# Side-chain recognition between a nanobody and a DmmA-like domain

The target was the dimethylamine monooxygenase subunit DmmA-like C-terminal domain-containing protein from Brevibacillus.

Target sequence: MQKQRCVLLVDAAGEPASHELRKQLSESNLPFEVHHVGKGSLGQPGLAELLSNQQIGTYLYVYTAWDLQKPLLRLAEEAGFSDDEMECRGFGPMSKQVYCSACQEMNEVQQELELFCDFCGIHLTVSDHFSKRLQAYLGYTSIQ

Starting nanobody, numbered sequentially along the chain: EVQLVESGGGLVQAGGSLRLSCVASGITLDGRDMAWYRQPPGNERDWVATIFDDTTLYADSVKGRFTVSRDNAKNTLYLQMNSLEPEDTATYYCWDMENQIWGQGTLVTVSS

A model of the two together, with the target as the first chain:
């Protein structure tokens, strides 16, 4: 796909990497816009409208924290962007902490509903409930 | 100094019931993430249940038979065990998930 112009959706986590991208786009003489986004942007109609009003030939960069990636990808797909019209990169901590009920060690996962504990190897199911005190989900064992 | 002291273990016949207690000192149990574990003879500790503030999760092997509760006035965590089976025989421990402190355990023996 030949790019005619670019739109960058950036948050604090993606900001450092976006500077290298902006440099490359300027050196290639590609016009671009930068829009700073956050979790509050997901509830606002303005972002969905911005994406829906883009012309054919617009390439989208989504450089944000991991927890914004899926929601922003969904908005972009609803606005008509295909996989070959965008580049999404997640930054910062991987999205979830999971407490292993078997060995009591903390694990990190992205969107997985199951994992093998990195410390004891047991198969865990990730709970639906989040503990504010632990800042984690429970990884518990199932007899399946 | 945080201490957890389990009690209420003993010998019970299959099909019977027991209630275990875990009395805490040095912390307030209200809203705290706590768990019950058990160690069968000659085996590793197994997860039994976890209480997050007002939500409880149970291992499949005890679901429907065991209930976790707490009495904040007595600073005590309970494990009500019903319909006990011989495979429930173990030393039972309470666990403070935040401070990572074990109690000393209480032995439950379920006879046929």
């Amino acid at each position: 796909m030949q790019k005619q112009r670019c739109v960058l959706l950036v948050d604090a986590a993606g900001e450092p990497a976006s500077h290298e991208l902006r440099k490359q786009l300027s050196e290639s003489n590609l016009p671009f816009e930068v829009h700073h986004v956050g979790k509050g942007s997901l509830g606002q109609p303005g972002l969905a409208e911005l994406l829906s009003n883009q012309q054919i030939g617009t390439y989208l960069y989504v450089y944000t924290a991991w927890d914004l990636q899926k929601p922003l990808l969904r908005l972009a797909e609803e606005a008509g962007f295909s996989d070959d019209e965008m580049e999404c990169r997640g930054f910062g901590p991987m999205s979830k902490q999971v407490y292993c009920s078997a060995c009591q060690e903390m694990n990190e996962v992205q969107q997985e509903l199951e994992l093998f504990c990195d410390f004891c190897g047991i198969h865990l199911t990730v709970s639906d409930h989040f503990s504010k005190r632990l800042q984690a989900y429970l990884g518990y064992t199932s007899i399946q | 100094e945080v201490q957890l002291v389990e009690s209420g273990g003993g010998l019970v016949q299959a099909g019977g019931s027991l209630r275990l207690s875990c009395v805490a000192s040095g912390i307030t149990l209200d809203g705290r993430d706590m768990a019950w574990y058990r160690q069968p003879p000659g085996n590793e500790r197994d997860w039994v249940a976890t209480i997050f503030d007002d939500t409880t999760l149970y291992a499949d092997s005890v679901k429907g038979r065991f209930t976790v509760s707490r009495d904040n006035a007595k600073n005590t965590l309970y494990l009500q065990m019903n319909s006990l089976e011989p495979e429930d025989t173990a030393t039972y421990y309470c666990w403070d998930m935040e401070n990572q402190i074990w109690g000393q355990g209480t032995l439950v023996t379920v006879s046929s």

Every structure and binding effect described here was predicted by computation, not measured.

## G31K/D33L

Relative to the starting nanobody, the first baseline, G31K/D33L weakened predicted binding. In CDR1, Gly31 had grazed target Arg133, while Asp33 had hydrogen-bonded to target Ser131 and rested against Leu134. The mutant could not be placed reliably on the target. Leucine cannot keep that hydrogen bond, and lysine brings positive charge toward an arginine, so either change may have been costly.

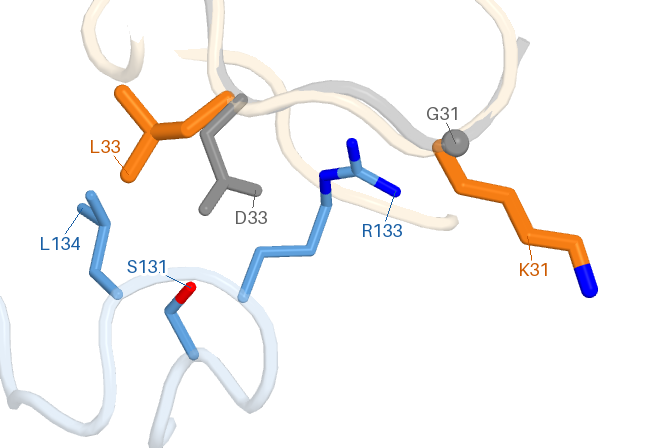
G31K/D33L overlaid on the baseline pose near target Ser131, Arg133 and Leu134, with old side chains gray, new ones orange and target residues blue. Dashes in these pictures mark polar contacts in a single prediction; the text counts only contacts that most of the models share.

## F52W/L57V

The F52W/L57V mutant underperformed the baseline in predicted binding. In CDR2, Phe52 had lain against target His129, Ser131 and Leu138, the last of which also met binder Leu57. No dependable pose emerged. Enlarging one side chain while shortening its neighbor may have upset their shared packing, but the two effects could not be separated.

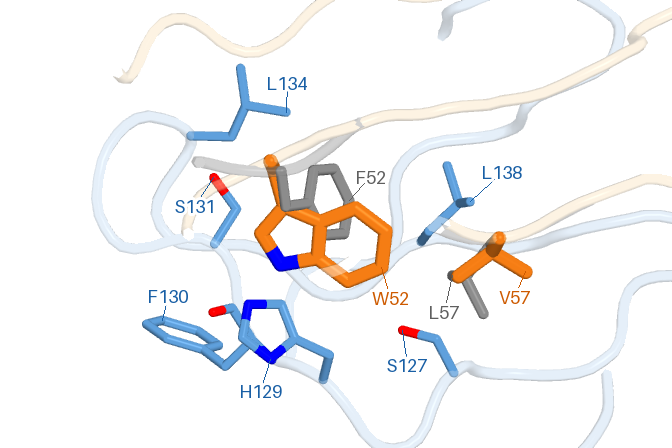
F52W/L57V overlaid on the baseline pose near target His129, Ser131 and Leu138.

## R32I/T55V

With R32I/T55V, the nanobody was expected to bind less strongly. Arg32 in CDR1 had sat near the like-charged target Arg133, and Thr55 in CDR2 against target His129. The mutant's position was uncertain. Removing an apparent repulsion while trading a hydroxyl for a methyl was not enough to help, and the contacts did not explain the loss.

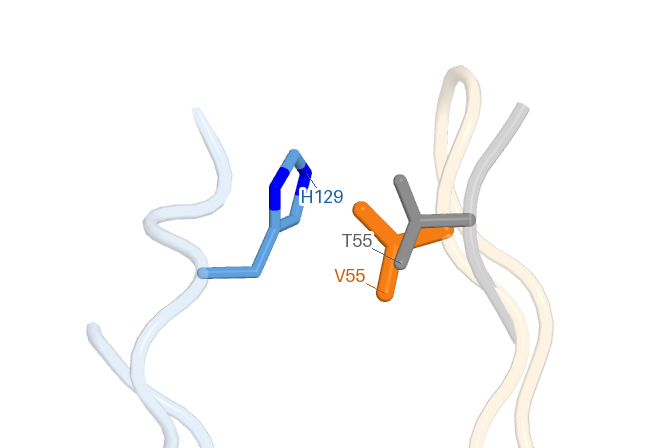
T55V overlaid on the baseline pose beside target His129.

## G31S/F52L

In terms of predicted binding, G31S/F52L was a step backward, and no trustworthy pose was found. Binder Gly31 had only brushed target Arg133, whereas Phe52 had covered target His129, Ser131 and Leu138. Leucine is hydrophobic but lacks a broad, flat face, which plausibly mattered more than the added serine.

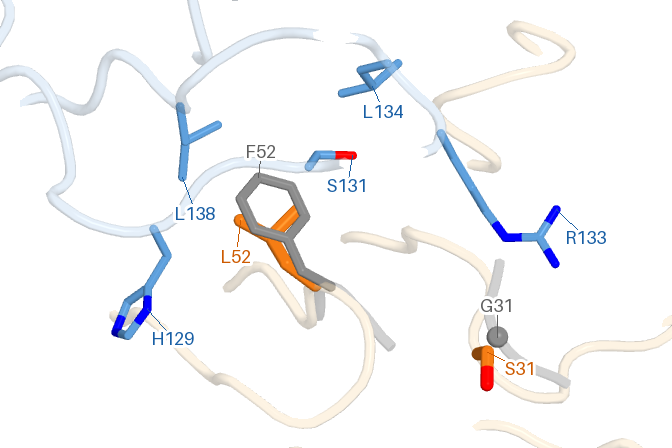
G31S/F52L near target His129, Ser131, Arg133 and Leu138.

## G31L/R32Y

Computed binding after G31L/R32Y was reduced. Both CDR1 positions had been close to target Arg133, and the mutant lacked a well-defined placement. Replacing Arg32 again brought no benefit, although bulk at position 31 could have masked one. The starting nanobody remained the baseline.

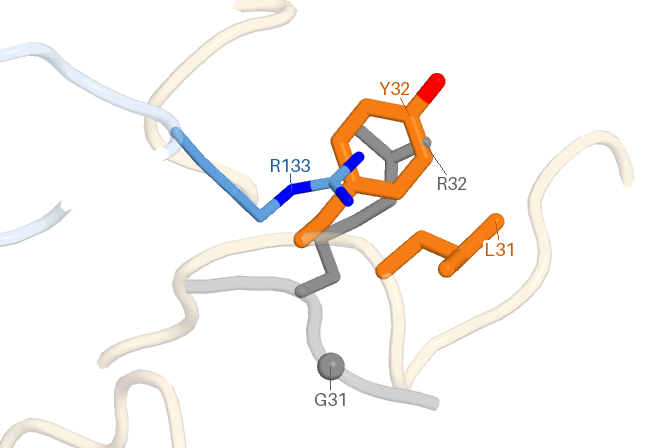
G31L/R32Y overlaid on the baseline pose beside target Arg133.

## L57M/Q100K

Relative to the baseline, L57M/Q100K greatly improved predicted binding. Binder Leu57 had met only target Leu138; the longer, more flexible methionine kept that contact and reached Ser127 and Tyr140. In CDR3, Lys100 skimmed target Gln104, much as the glutamine had. The wider packing offered the more visible explanation, though neither change was tested alone. Both were carried forward.

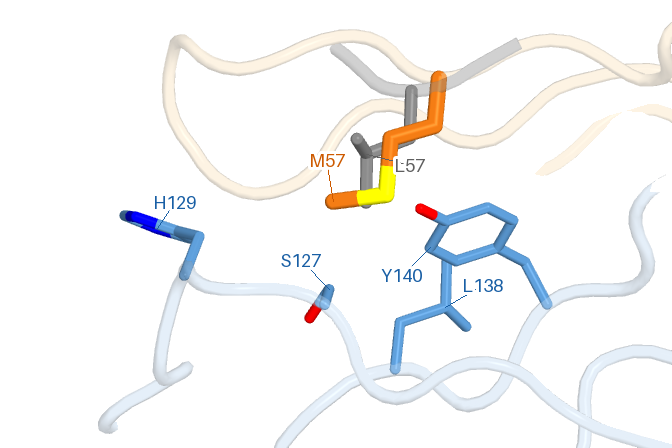
L57M among target Ser127, His129, Leu138 and Tyr140.

## G31S/D53I

The G31S/D53I mutant roughly matched the baseline in predicted binding. In that baseline, the backbone of binder Gly31 hydrogen-bonded to target Arg133; serine left only a glancing contact. Position 53 in CDR2 had no persistent partner as either aspartate or isoleucine. The backbone bond therefore seemed dispensable, and neither change was kept.

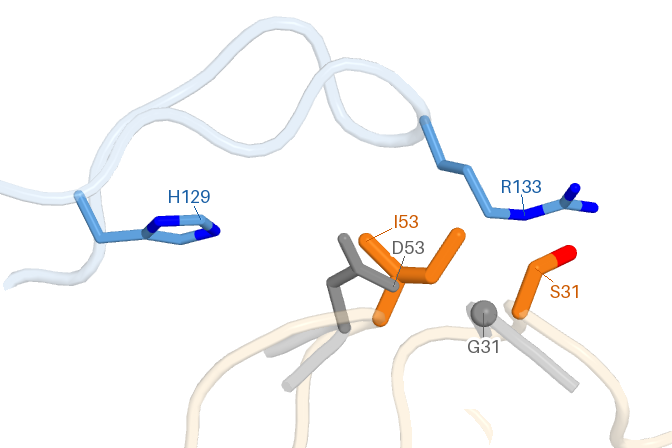
G31S/D53I near target His129 and Arg133.

## D30W/F52M

Given D30W/F52M, the nanobody was predicted to bind less strongly. Position 30 in CDR1 scarcely reached target Arg133 before or after. Binder Phe52, however, now spanned target His129, Ser131, Leu134, Tyr137 and Leu138 in the baseline, and methionine retained only His129 and Ser131. A slender chain apparently could not cover the hydrophobic patch as a ring did.

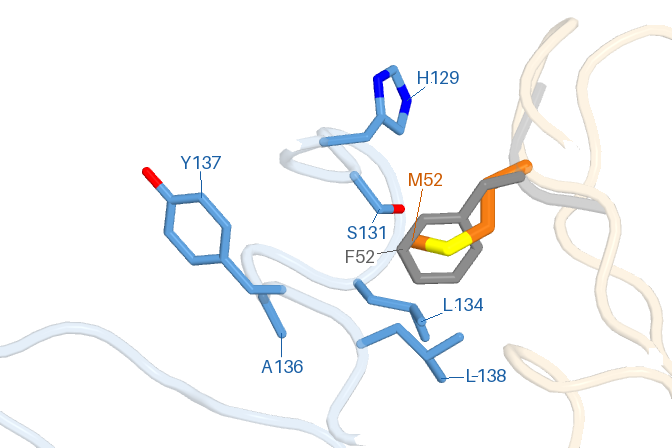
F52M among target His129, Ser131, Leu134, Tyr137 and Leu138.

## F52W/M57Y

For predicted binding, F52W/M57Y was an improvement over the baseline. Binder Trp52 kept the phenylalanine's contacts, extended to target Tyr99 and Ala136, and hydrogen-bonded to the backbone of His129 and Ala136. Binder Tyr57 preserved the packing against target Ser127, Leu138 and Tyr140 and added a hydrogen bond to Asp128. Binder Arg32 also settled against target Arg133.

Both new side chains combined a large ring surface with a polar group, which appeared to suit a site mixing hydrophobic residues with exposed hydrogen-bond partners. Since F52W had fared poorly alongside Val57, its value probably depended on its surroundings. This mutant became the baseline.

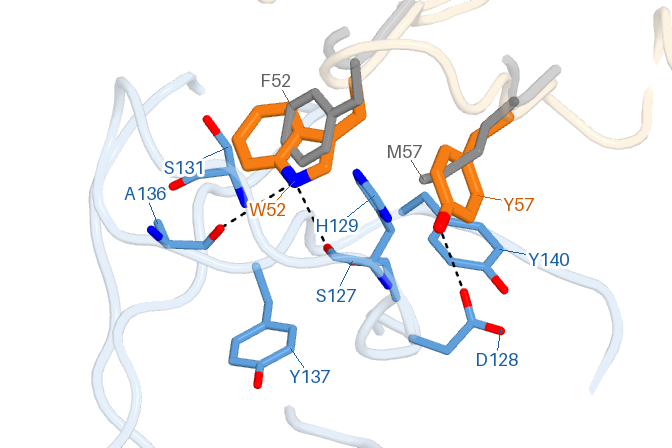
F52W/M57Y near target Ser127, Asp128, His129, Ala136 and Tyr140.

## T50V/D53I

Modelled binding after T50V/D53I was diminished. In CDR2, Val50 touched target Leu138 as threonine had. Binder Asp53 had by now acquired a hydrogen bond to target His129, which isoleucine gave up for contact with Ser131. Binder Trp52 also lost its packing against target Ala136, and Tyr57 its bond to Asp128. D53I may have become costly once the aspartate had a partner, though T50V could equally have disturbed the loop.

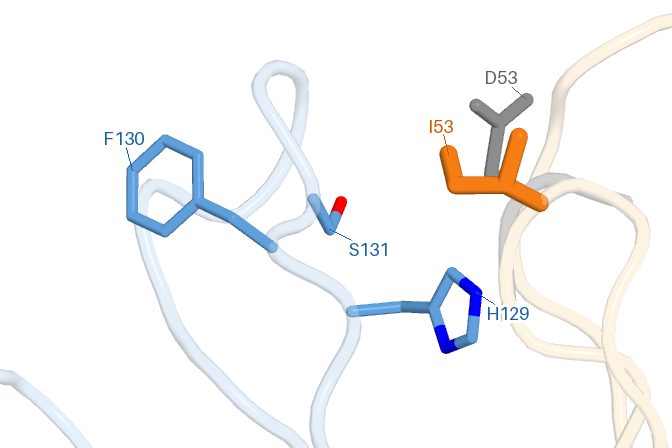
D53I beside target His129, Phe130 and Ser131.

## D30G/T55I

Relative to the baseline, D30G/T55I left predicted binding essentially unchanged. Binder Gly30 lost the aspartate's marginal contact with target Arg133, while Ile55 leaned on target His129 just as threonine had. Neither original side chain seemed essential, and the baseline was retained.

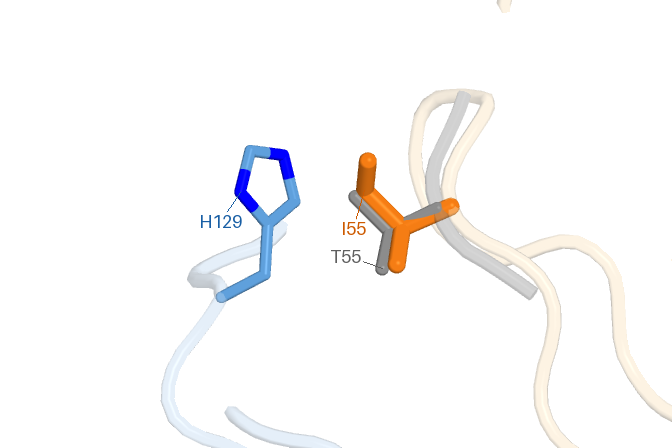
T55I against target His129.

## D33E/W52F

The D33E/W52F mutant fell far short of the baseline in predicted binding and had no reliable pose. Phenylalanine removed the ring NH and some of the surface with which binder Trp52 had engaged the target around His129 and Ala136. Glutamate kept the charge of binder Asp33, but its extra length may have spoiled the bond to target Ser131. Even chemically conservative changes were poorly tolerated in this combination.

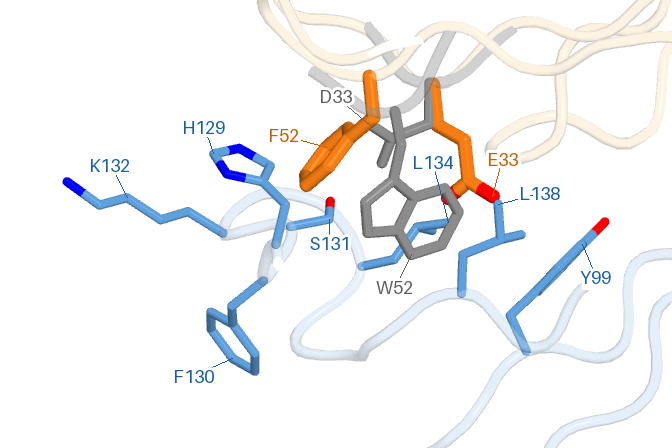
D33E/W52F overlaid on the baseline pose near target Tyr99, His129, Ser131, Leu134 and Leu138.

## D33G/Y57W

Carrying D33G/Y57W, the nanobody was expected to bind far less strongly, and its placement was unresolved. Glycine removed the side chain that had engaged target Ser131 and Leu134. Tryptophan replaced binder Tyr57, the partner of target Asp128, with a wider ring lacking a hydroxyl. Either a lost polar anchor or crowding near target Leu138 and Tyr140 could have been responsible.

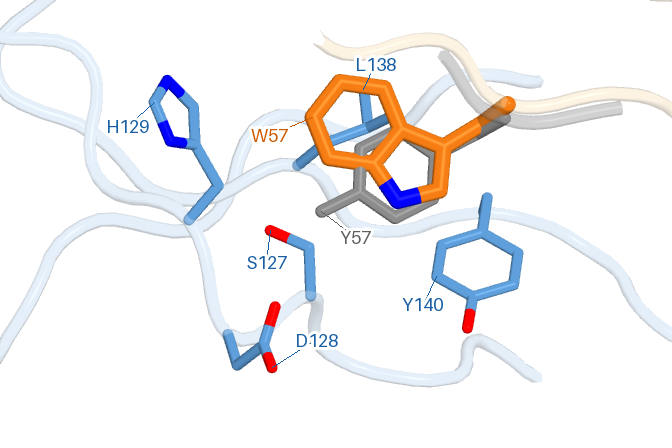
Y57W near target Ser127, Asp128, Leu138 and Tyr140.

## D30G/E98R

In predicted binding, D30G/E98R was a large step backward, with no credible pose. Binder Asp30 had been peripheral to target Arg133, but Glu98 in CDR3 had formed a salt bridge with it. Because D30G had been tolerated alongside T55I, the charge reversal was the likelier cause: it would turn an attraction into a repulsion.

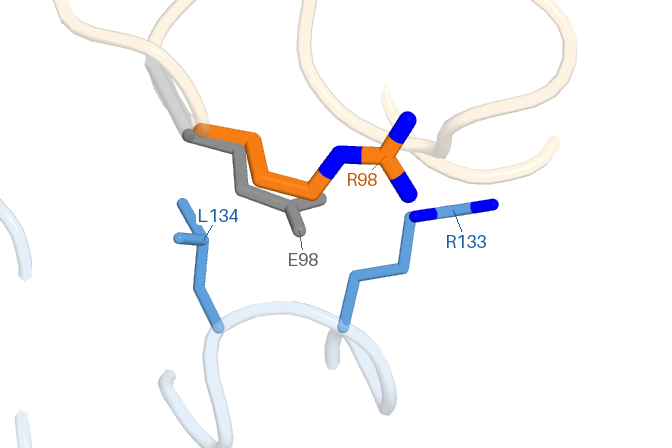
E98R overlaid on the baseline pose beside target Arg133 and Leu134.

## D53E/W95F

Computed binding after D53E/W95F was improved. Binder Glu53 kept the hydrogen bond to target His129, lay along His129 and Ser131, and bonded to the backbone of Lys132, presumably thanks to its longer reach. In CDR3, Phe95 stayed against target Gln104 but gave up the tryptophan's hydrogen bond to Tyr99.

Neighboring residues adjusted. The backbone of binder Met97 bonded to target Tyr99, perhaps compensating, although Met97 lost contact with Leu134. Binder Tyr57 gained a bond to the target's His129 backbone, and binder Glu98 nestled against target Arg133. The gain could not be assigned to either change alone, and both entered the baseline.

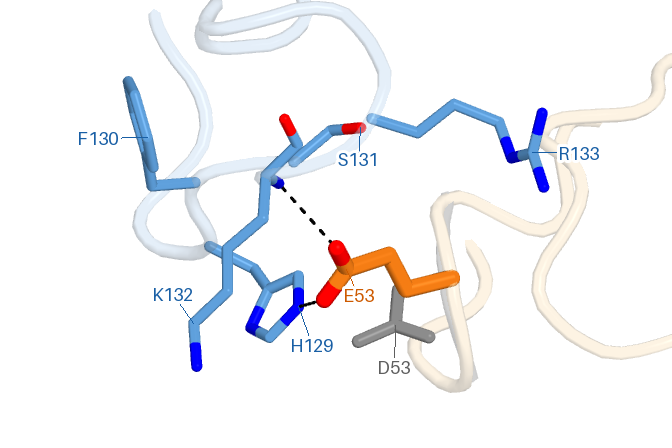
D53E beside target His129, Ser131 and Lys132.

## T50Y/Y57R

Relative to the baseline, T50Y/Y57R sharply weakened predicted binding, leaving the pose undetermined. Binder Thr50 and Tyr57 had both rested on target Leu138. Tyrosine may have been too large for position 50. Arginine at 57 could in principle pair with target Asp128, but it sacrificed the ring that had covered Ser127, Leu138 and Tyr140.

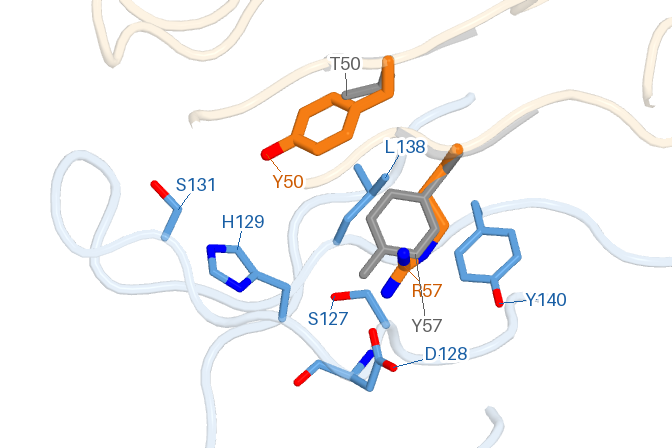
T50Y/Y57R overlaid on the baseline pose near target Ser127, Asp128, Leu138 and Tyr140.

## R32D/W52Y

The R32D/W52Y mutant trailed far behind the baseline in predicted binding and could not be positioned with confidence. Aspartate offered a charge complementary to target Arg133, but it removed the long binder arginine that had lain against that residue. Tyrosine has a smaller ring than Trp52 and a differently placed donor, so it probably could not reproduce the fit around target His129 and Ala136.

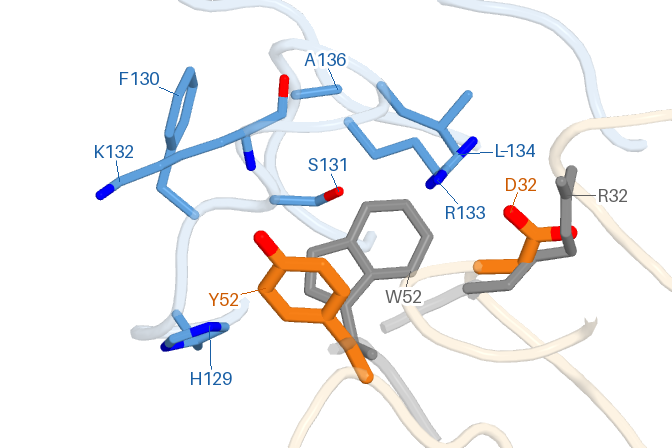
R32D/W52Y overlaid on the baseline pose near target His129, Arg133, Leu134 and Ala136.

## The resulting nanobody

The best design was the D53E/W95F mutant, which differed from the start by F52W/D53E/L57Y/W95F/Q100K. It was predicted to bind far better than the starting nanobody, through a confidently modelled interface.

Final sequence: EVQLVESGGGLVQAGGSLRLSCVASGITLDGRDMAWYRQPPGNERDWVATIWEDTTYYADSVKGRFTVSRDNAKNTLYLQMNSLEPEDTATYYCFDMENKIWGQGTLVTVSS

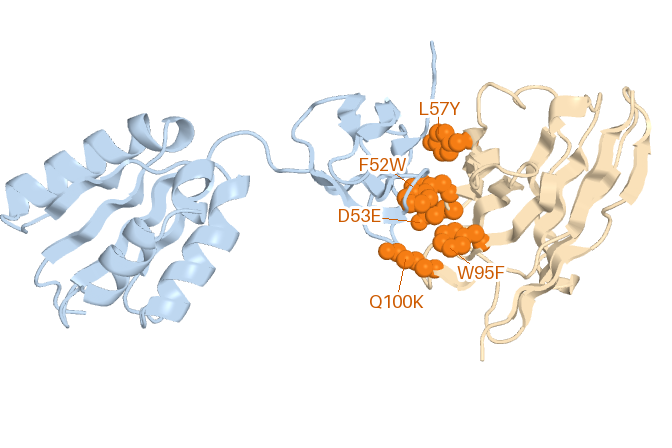
The final complex, with the target pale blue, the nanobody pale orange and side chains that differ from the start as orange spheres.

## What the predictions favored at this target

The predictions favored aromatic side chains with polar groups in CDR2, facing the target's loop and strand from Ser127 to Tyr140. Tryptophan at binder position 52 and tyrosine at 57, introduced together, covered target Leu138 and its neighbors while hydrogen-bonding to the loop. Glutamate at 53 extended that network, and a compact threonine suited position 50.

Acidic residues were favored at binder position 33, where aspartate met target Ser131, and at 98, opposite target Arg133. Binder Phe95, Met97 and Lys100 engaged the target strands at Tyr99 and Gln104, with Lys100 finally bonding to the Gln104 backbone. Framework residues, never varied, completed the surface: Tyr37 met target Ser101 and Gln104, Trp47 met Ser101 and Tyr140, and Asp60 met Ser142 and Ile143.

Because the changes came in pairs, the cautions were inferences. The predictions disfavored mutants that replaced Asp33, made position 98 positive, put a nonaromatic residue at 52 or shrank Trp52, exchanged Tyr57, or added bulk at 50. No mutant replacing Arg32 helped, despite its like-charged target neighbor. Binder positions 30, 31 and 55 tolerated some substitutions but showed no predicted gain.